Scientist: The target is C-type lectin domain family 4 member E-like, from Haliotis rufescens.

Target sequence: MCYKKHTDPKLWTDAKTACSAVGSYLVIINSAERNQFMYNIAADIGPFWTSGNVMGSSWRWGDNSSIAEPTFWSPGEPNDHLTEKCLTFWDLSLPNSWHAGDCYYHPMAYVCEISM

Starting antibody Fv, with heavy (H:) and light (L:) chains each numbered sequentially: VH: EVQLVESGGGLIQPGGSLRLSCAASGLTISDYRMSWVRQAPGKGLEWVSVLFPKGPTGYAGSVKGRFTISRDNSKNTLYLQMNSLRAEDTAVYYCARSLSGIIFDVWGQGTTVTVSS VL: DIQMTQSPSSLSASVGDRVTITCRASQSIFYFLNWYQQKPGKAPKLLIYAAKILESGVPSRFSGSGSGTDFTLTISSLQPEDFATYYCQQDFVRLGSTFGPGTKVDIK

The two are predicted to dock like this:
């Protein structure tokens, strides 16, 4: 896996489109090992968008796979009411945990991934 | 058309209790992060507390353990229960809404709390 | 707690002047910085969020810049209605937000 950090903040939908435009996708964090690696990225660029979302009826990654254990939600998360339906890596109080963020109002840094 | 109206302020003795209300119209408060922000006379703004739609809650260190934020969805009203009041709690108390983050895009007019002997 | 400071505490300037107000955080808050304007006797009004995004209806003479620990609010050409106190606010800590102490701007 190759990862590309983007510090130019974008709304989640725009970040997803930006990754797709170069043949990549917003990062999938489907293991404890991947989650620990994302901490190093977050320490450099702050909180960032992932592909995780609950646009449908359940939380899924960008490849439509279910977000299953192990999960790293901050206490009280996901707080996915209304428009807070997009998974942010780095809860503001727990740097290697997850938060439901507003997909349409709050821009964030983002990480694209691609298979090599 | 979106409006937040605070009430319940007044004069209270130290050690007393008071409950502030924030009635909302043009928005459903359970959809948003709702906060209390206060301003002591001649001083700056101080964030006091936040309530998220599905929890959690947050409190400034200066009020933690003494103040409780809550809401009644049937009345579309946010509350701040203030116990063990101190002179430094004297302020105008604002109710505020956040669409995202803790970014306050709608504010009420404020209600004044005065804590003195 | 993330401490926020502002400089200067107050200033006086003439109509048409370029005004710059700075805000500093005690640790990196990346771009999670908002600016508010408050006129006497009124509630605060959101000007800028995410360090540089202008809220709807805010005049284009207002702009924000910075990231990390150092942030700037600029008024490119001061107008009489810009007499107010300006506050920065970090929302990096969602259960522990803090405001700066404010900068009072007086028009000469």
């Amino acid at each position: 896996m190759c990862y590309k950090k983007h510090t130019d903040p974008k709304l989640w939908t725009d970040a997803k489109t930006a990754c797709s435009a170069v043949g990549s996708y917003l990062v999938i964090i489907n293991s404890a090992e991947r989650n620990q690696f994302m901490y190093n990225i977050a320490a450099d660029i702050g909180p960032f968008w992932t592909s995780g979302n609950v646009m449908g009826s359940s939380w899924r990654w960008g490849d439509n796979s279910s977000i299953a254990e192990p999960t790293f939600w901050s206490p009280g998360e996901p707080n996915d009411h209304l428009t807070e339906k997009c998974l942010t890596f780095w809860d503001l109080s727990l740097p290697n945990s997850w938060h439901a963020g507003d997909c349409y109002y709050h821009p964030m840094a983002y990480v694209c991934e691609i298979s090599m | 058309e979106v409006q937040l109206v605070e009430s319940g302020g007044g004069l209270i003795q130290p050690g007393g209790s008071l409950r502030l209300s924030c009635a909302a119209s043009g928005l459903t408060i359970s959809d948003y992060r709702m906060s209390w922000v206060r301003q002591a006379p001649g001083k700056g703004l101080e964030w006091v507390s936040v309530l998220f739609p599905k929890g959690p809650t947050g409190y400034a260190g200066s009020v933690k353990g003494r103040f409780t934020i809550s809401r009644d969805n049937s009345k579309n009203t946010l509350y701040l229960q203030m116990n063990s009041l101190r002179a430094e709690d004297t302020a105008v108390y604002y109710c505020a809404r956040s669409l995202s983050g803790i970014i306050f895009d709608v504010w009420g007019q404020g209600t004044t709390v005065t804590v003195s002997s | 707690d993330i401490q926020m400071t502002q400089s200067p505490s107050s200033l006086s300037a003439s109509v048409g002047d370029r005004v710059t107000i700075t805000c500093r955080a005690s640790q990196s808050i990346f771009y999670f910085l908002n600016w508010y304007q408050q006129k006497p006797g009124k509630a605060p009004k959101l000007l800028i969020y995410a360090a540089k995004i202008l809220e709807s209806g805010v005049p284009s003479r207002f702009s924000g810049s910075g990231s990390g620990t150092d942030f700037t609010l600029t008024i490119s050409s001061l107008q009489p209605e810009d007499f107010a106190t300006y506050y920065c606010q970090q929302d990096f800590v969602r259960l522990g937000s803090t405001f700066g102490p404010g900068t009072k701007v007086d028009i000469k």

Colleague: Everything said here about structures and binding comes from computational prediction rather than measurement.

Scientist: Assume the first round introduces E to W at position L:55. Is binding predicted to drop?

Colleague: Yes, it's predicted to drop. In CDR-L2, L:E55 grazes target Y105, while tryptophan finds no steady partner. Heavy-chain contacts around target H81 and L82 also shift. The bulky ring may fit poorly where a flexible polar group sits comfortably.

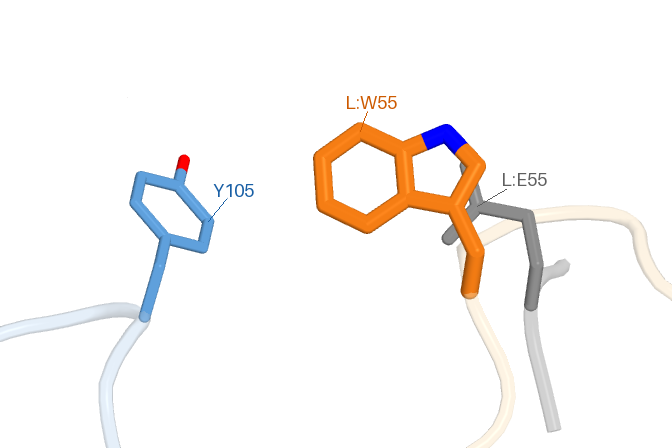
E to W at L:55 beside target Y105, with the old side chain gray, the new one orange and target residues blue. Here and below, any dashes link polar atoms that lie close in one sampled model; the description keeps to bonds found in a majority of the models.

Scientist: How does Y to F at position L:31 look for binding?

Colleague: Promising: predicted binding improves, and this becomes the running best. The CDR-L1 ring still rests against target P9 and M108, but loses its hydrogen bond to the backbone of target A109. That bond may not repay the cost of taking the hydroxyl out of water.

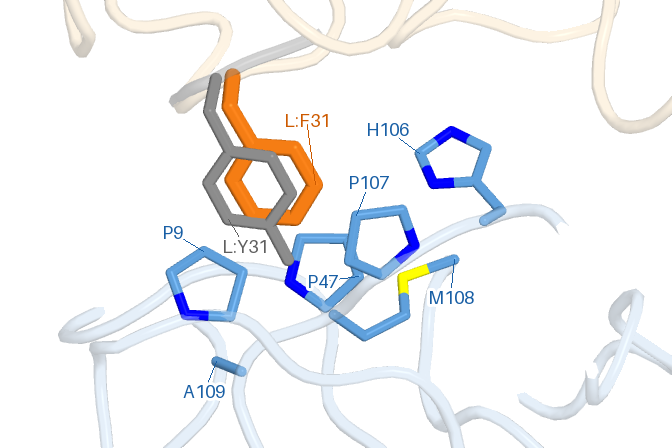
Y to F at L:31, with target P9, P47, H106, P107, M108 and A109.

Scientist: What's I to V at position H:29 likely to do to binding?

Colleague: Likely nothing, so it isn't kept. Neither side chain at this CDR-H1 position steadily touches the target, and the small contacts gained elsewhere bring no predicted benefit.

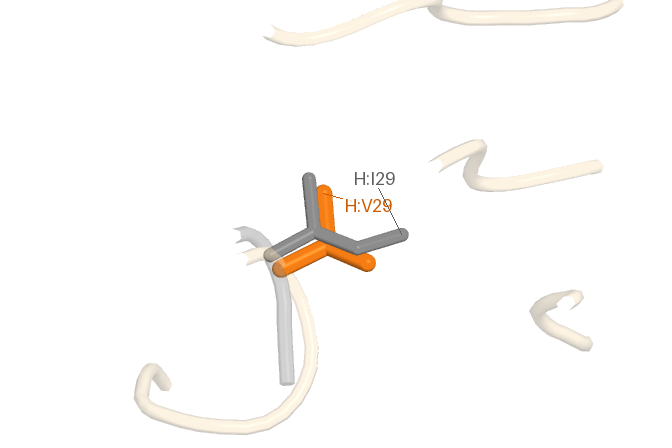
I to V at H:29, with no target residue close enough to draw.

Scientist: Is the variant with E to Q at position L:55 predicted to bind more strongly than the running best?

Colleague: No, about equally, so glutamate stays. In the running best, L:E55 hydrogen-bonds to target Y105, and glutamine does the same. Taken with the tryptophan result, this suggests that size and polarity matter here more than charge.

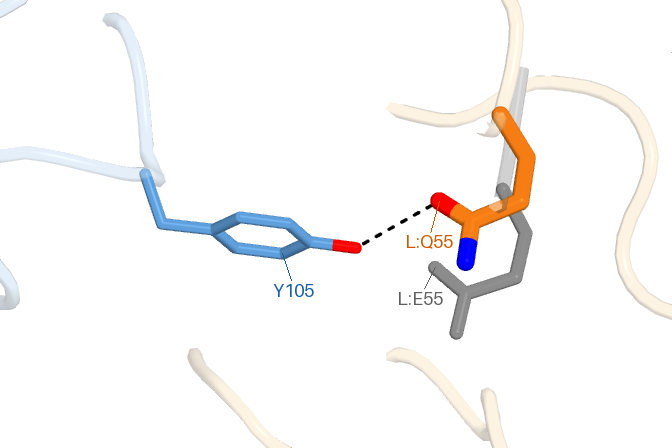
E to Q at L:55, with target Y105.

Scientist: Does L to E at position H:99 tend to improve or spoil binding?

Colleague: It's predicted to do neither, and leucine stays. H:L99, in CDR-H3, lies against target Y105. Glutamate gives that up and only brushes target E84, so the leucine contact seems dispensable.

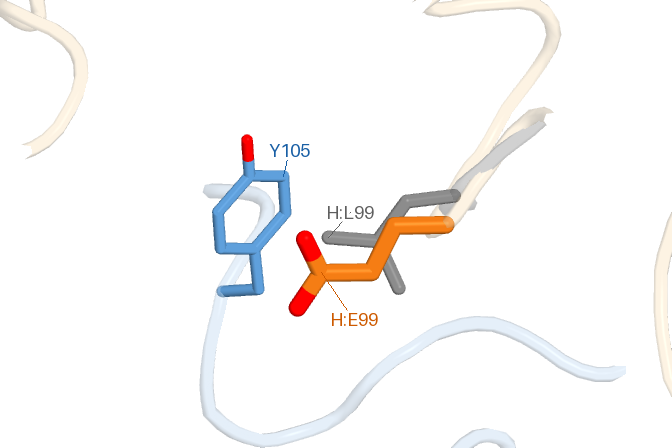
L to E at H:99, with target Y105.

Scientist: Suppose the next round introduces G to L at position H:101. Is binding predicted to drop?

Colleague: No, it's predicted to rise, and the mutation joins L:F31 in the running best. Glycine has no side chain and makes no lasting contact, whereas leucine reaches from CDR-H3 to target W90 and H106. It probably fills vacant space and shields those rings from water.

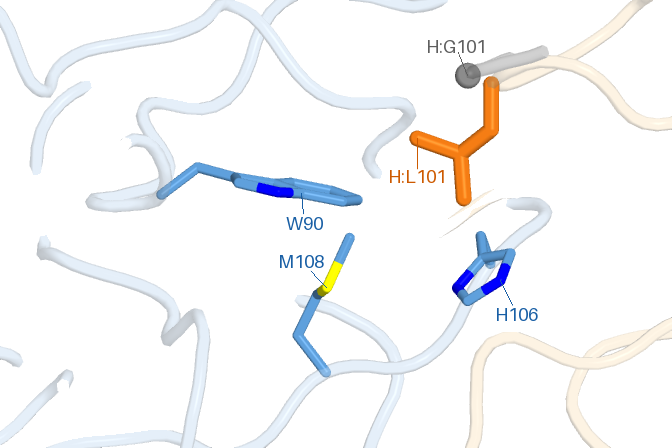
G to L at H:101, with target W90, H106 and M108.

Scientist: How does Y to S at position L:49 look?

Colleague: Very poor; predicted binding deteriorates sharply, so tyrosine stays. Although it's a framework residue, L:Y49 both presses against target Y105 and hydrogen-bonds to its backbone. Serine is too short for either, and L:F31 also loses touch with target P107. The tyrosine looks like an anchor for this loop of the target.

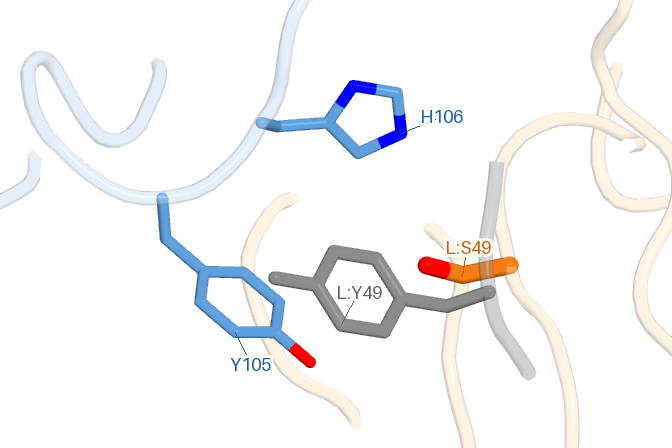
Y to S at L:49, with target Y105 and H106.

Scientist: What's P to M at position H:53 likely to do?

Colleague: Likely nothing, and proline is retained. In CDR-H2, H:P53 just skims target N79. Methionine makes a backbone hydrogen bond to N79 and touches target N79, H81 and E84, but H:K54 loses its bond to the backbone of target P78. The changes may cancel, or a greasy side chain may gain little on so polar a loop.

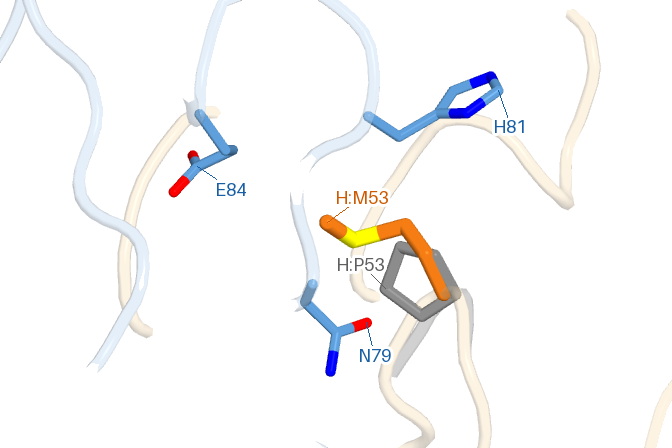
P to M at H:53, with target N79, H81 and E84.

Scientist: Is the variant with F to N at position L:31 a stronger predicted binder than the running best?

Colleague: Yes, stronger, and it takes over, with H:L101 carried along. Phenylalanine lies against target P9, H106, P107 and M108. Asparagine trades all that for a hydrogen bond to the backbone of P107. Since tyrosine also bonds to the target backbone yet fares worst of the three, the advantage may lie in a compact side chain with a well-placed bond.

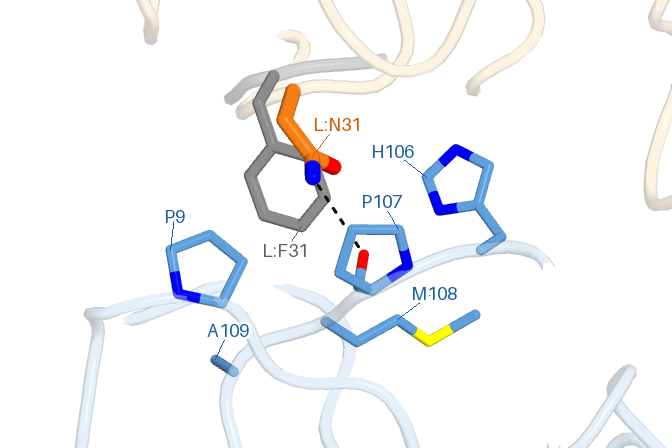
F to N at L:31, with target P9, H106, P107, M108 and A109.

Scientist: Would you expect Y to T at position H:32 to improve or spoil binding?

Colleague: It's predicted to spoil it, so tyrosine stays. The ring of H:Y32, in CDR-H1, covers target L82, while threonine scarcely reaches target H81. The loss probably comes from uncovering that hydrophobic leucine.

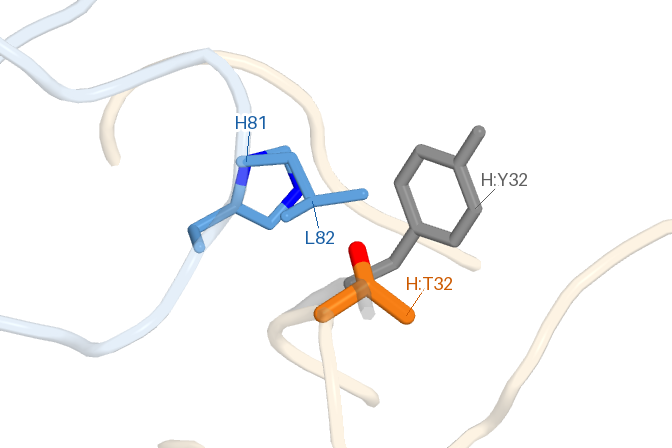
Y to T at H:32, with target H81 and L82.

Scientist: Assume L to K at position L:95. Is binding predicted to drop?

Colleague: Yes, it's predicted to drop, and leucine is kept. Neither residue at this CDR-L3 position holds on to the target, so direct contacts don't explain it. H:Y32 does lose its contact with target L82, which hints at an indirect effect.

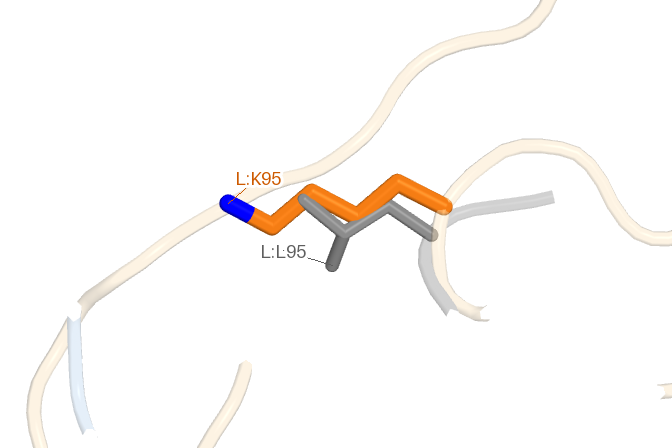
L to K at L:95, with no target residue close enough to draw.

Scientist: How does F to W at position L:32 look for binding?

Colleague: Poor; predicted binding falls a long way, and the mutation is dropped. L:F32, in CDR-L1, nestles among target P47, W90, H106 and M108. Tryptophan touches the same four, but L:R94 loses its hydrogen bond to target H99. The larger ring may wedge the surfaces apart.

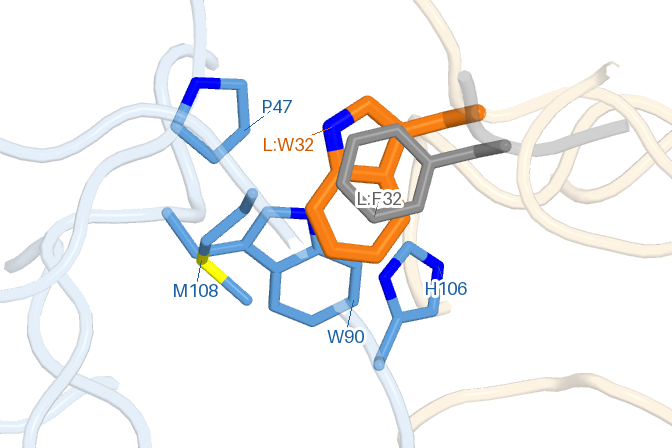
F to W at L:32, with target P47, W90, H106 and M108.

Scientist: And what's F to Y at position L:32 likely to do?

Colleague: Likely diminish binding greatly, so phenylalanine stays. Tyrosine keeps target P47, W90 and H106 but loses M108. H:S100 gains contact with H106 as L:A50 loses it, and the bond from L:R94 to target H99 disappears again. Both substitutes add bulk and a polar group, which suggests a snug pocket suited to a plain phenyl ring.

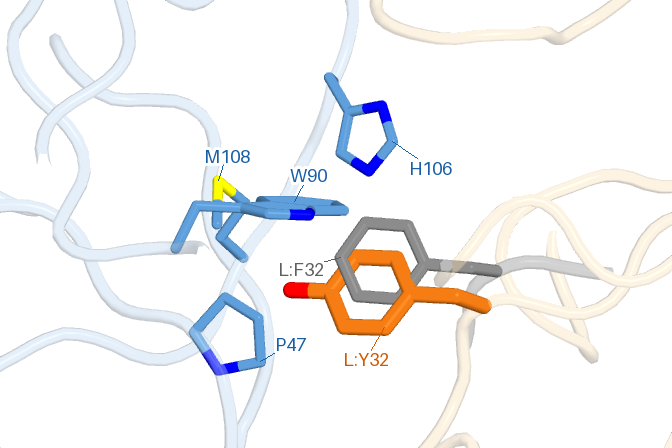
F to Y at L:32, with target P47, W90, H106 and M108.

Scientist: Is the variant with L to F at position H:99 predicted to outdo the running best?

Colleague: No, it's equivalent, and isn't adopted. Phenylalanine leans on target Y105 as leucine does, and H:S100 picks up a hydrogen bond to target D102. With glutamate also making no difference, the position appears tolerant.

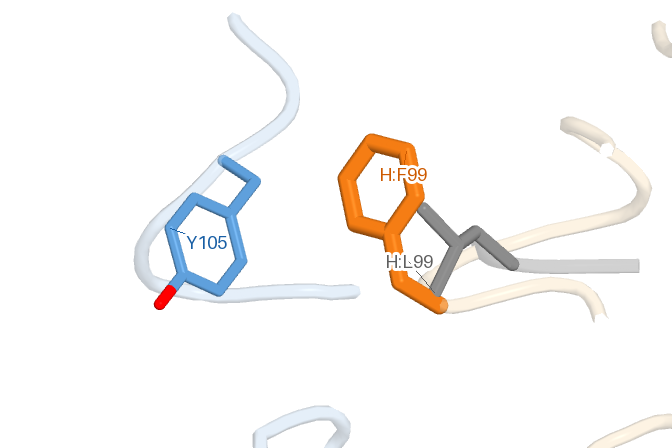
L to F at H:99, with target Y105.

Scientist: Does I to V at position L:53 tend to help or harm binding?

Colleague: Neither, in the predictions, so isoleucine remains. Both CDR-L2 side chains meet target P107, so the extra carbon seems unnecessary. L:Y49 gains a bond to the backbone of target Y105, without changing the outcome.

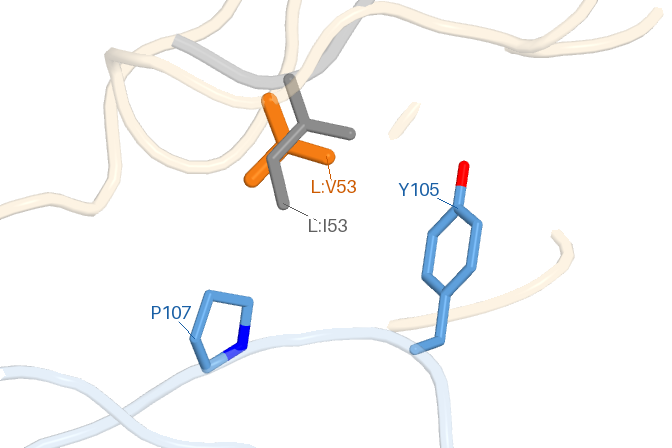
I to V at L:53, with target Y105 and P107.

Scientist: Suppose A to S at position L:50 is introduced. Is binding predicted to drop?

Colleague: Yes, it's expected to weaken, and alanine stays. The methyl of L:A50, in CDR-L2, tucks against target H106 and P107. Serine keeps the P107 contact and hydrogen-bonds to H106 instead. In such close quarters, burying a hydroxyl may cost more than the bond returns.

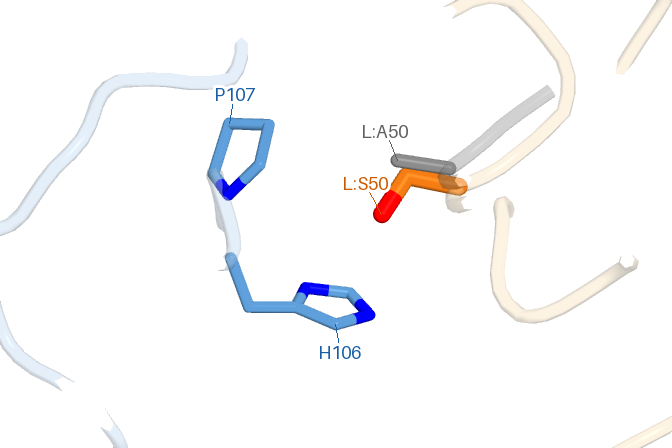
A to S at L:50, with target H106 and P107.

Scientist: How does I to Y at position H:103 look?

Colleague: Poor; predicted binding deteriorates, so isoleucine is kept. H:I103, in CDR-H3, sits against target Y105, whereas tyrosine only grazes Y105 and H106. Despite small gains elsewhere, L:Y49 stops packing against Y105 and L:R94 loses its bond to target H99. The ring probably crowds its neighbors.

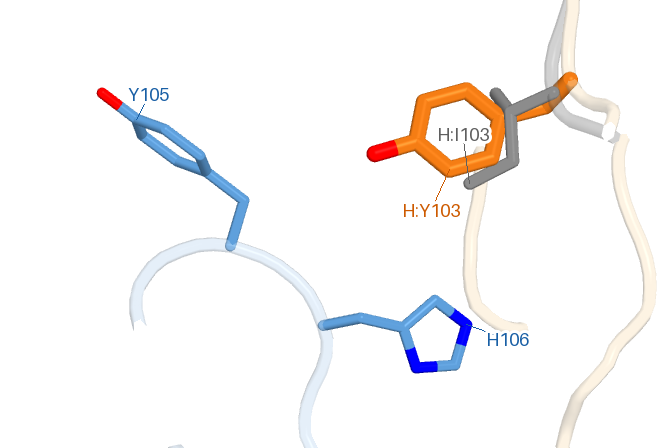
I to Y at H:103, with target Y105 and H106.

Scientist: Which design comes out best overall?

Colleague: The one with G to L at position H:101 and Y to N at position L:31, reached by way of phenylalanine. It's predicted to bind far better than the start, with a confidently modelled interface.

Final sequence: VH: EVQLVESGGGLIQPGGSLRLSCAASGLTISDYRMSWVRQAPGKGLEWVSVLFPKGPTGYAGSVKGRFTISRDNSKNTLYLQMNSLRAEDTAVYYCARSLSLIIFDVWGQGTTVTVSS VL: DIQMTQSPSSLSASVGDRVTITCRASQSIFNFLNWYQQKPGKAPKLLIYAAKILESGVPSRFSGSGSGTDFTLTISSLQPEDFATYYCQQDFVRLGSTFGPGTKVDIK

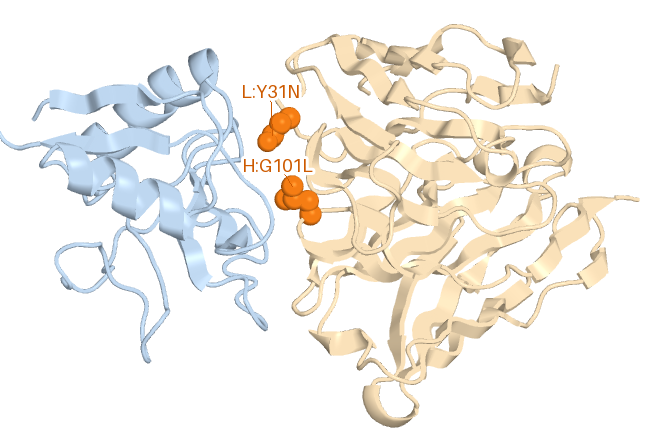
The whole final complex, with the target pale blue, the binder pale orange and the side chains that differ from the start as orange spheres.

Scientist: So what does this target want from a binder?

Colleague: The predictions favor closely fitted nonpolar side chains around target P47, W90 and the stretch from Y105 to M108. That means phenylalanine at L:32, leucine at H:101, alanine at L:50 and isoleucine at H:103. They also favor tyrosine at L:49 against target Y105, a ring at H:32 over target L82, and a compact asparagine at L:31 bonding to the backbone of target P107.

Charged contacts complete the modelled interface, with H:R33, H:K54 and L:R94 pairing with target E84, D80 and E77 respectively, though no round tests them directly. H:29, H:53, H:99 and L:53 tolerate the substitutions tried, and L:55 accepts glutamate or glutamine.

The predictions argue against extra bulk at L:32, L:55 or H:103, shrinking L:Y49 or H:Y32, a hydroxyl at L:50, and lysine at L:95. They favor fit over added contacts, since a new hydrogen bond or a larger ring doesn't by itself improve predicted binding.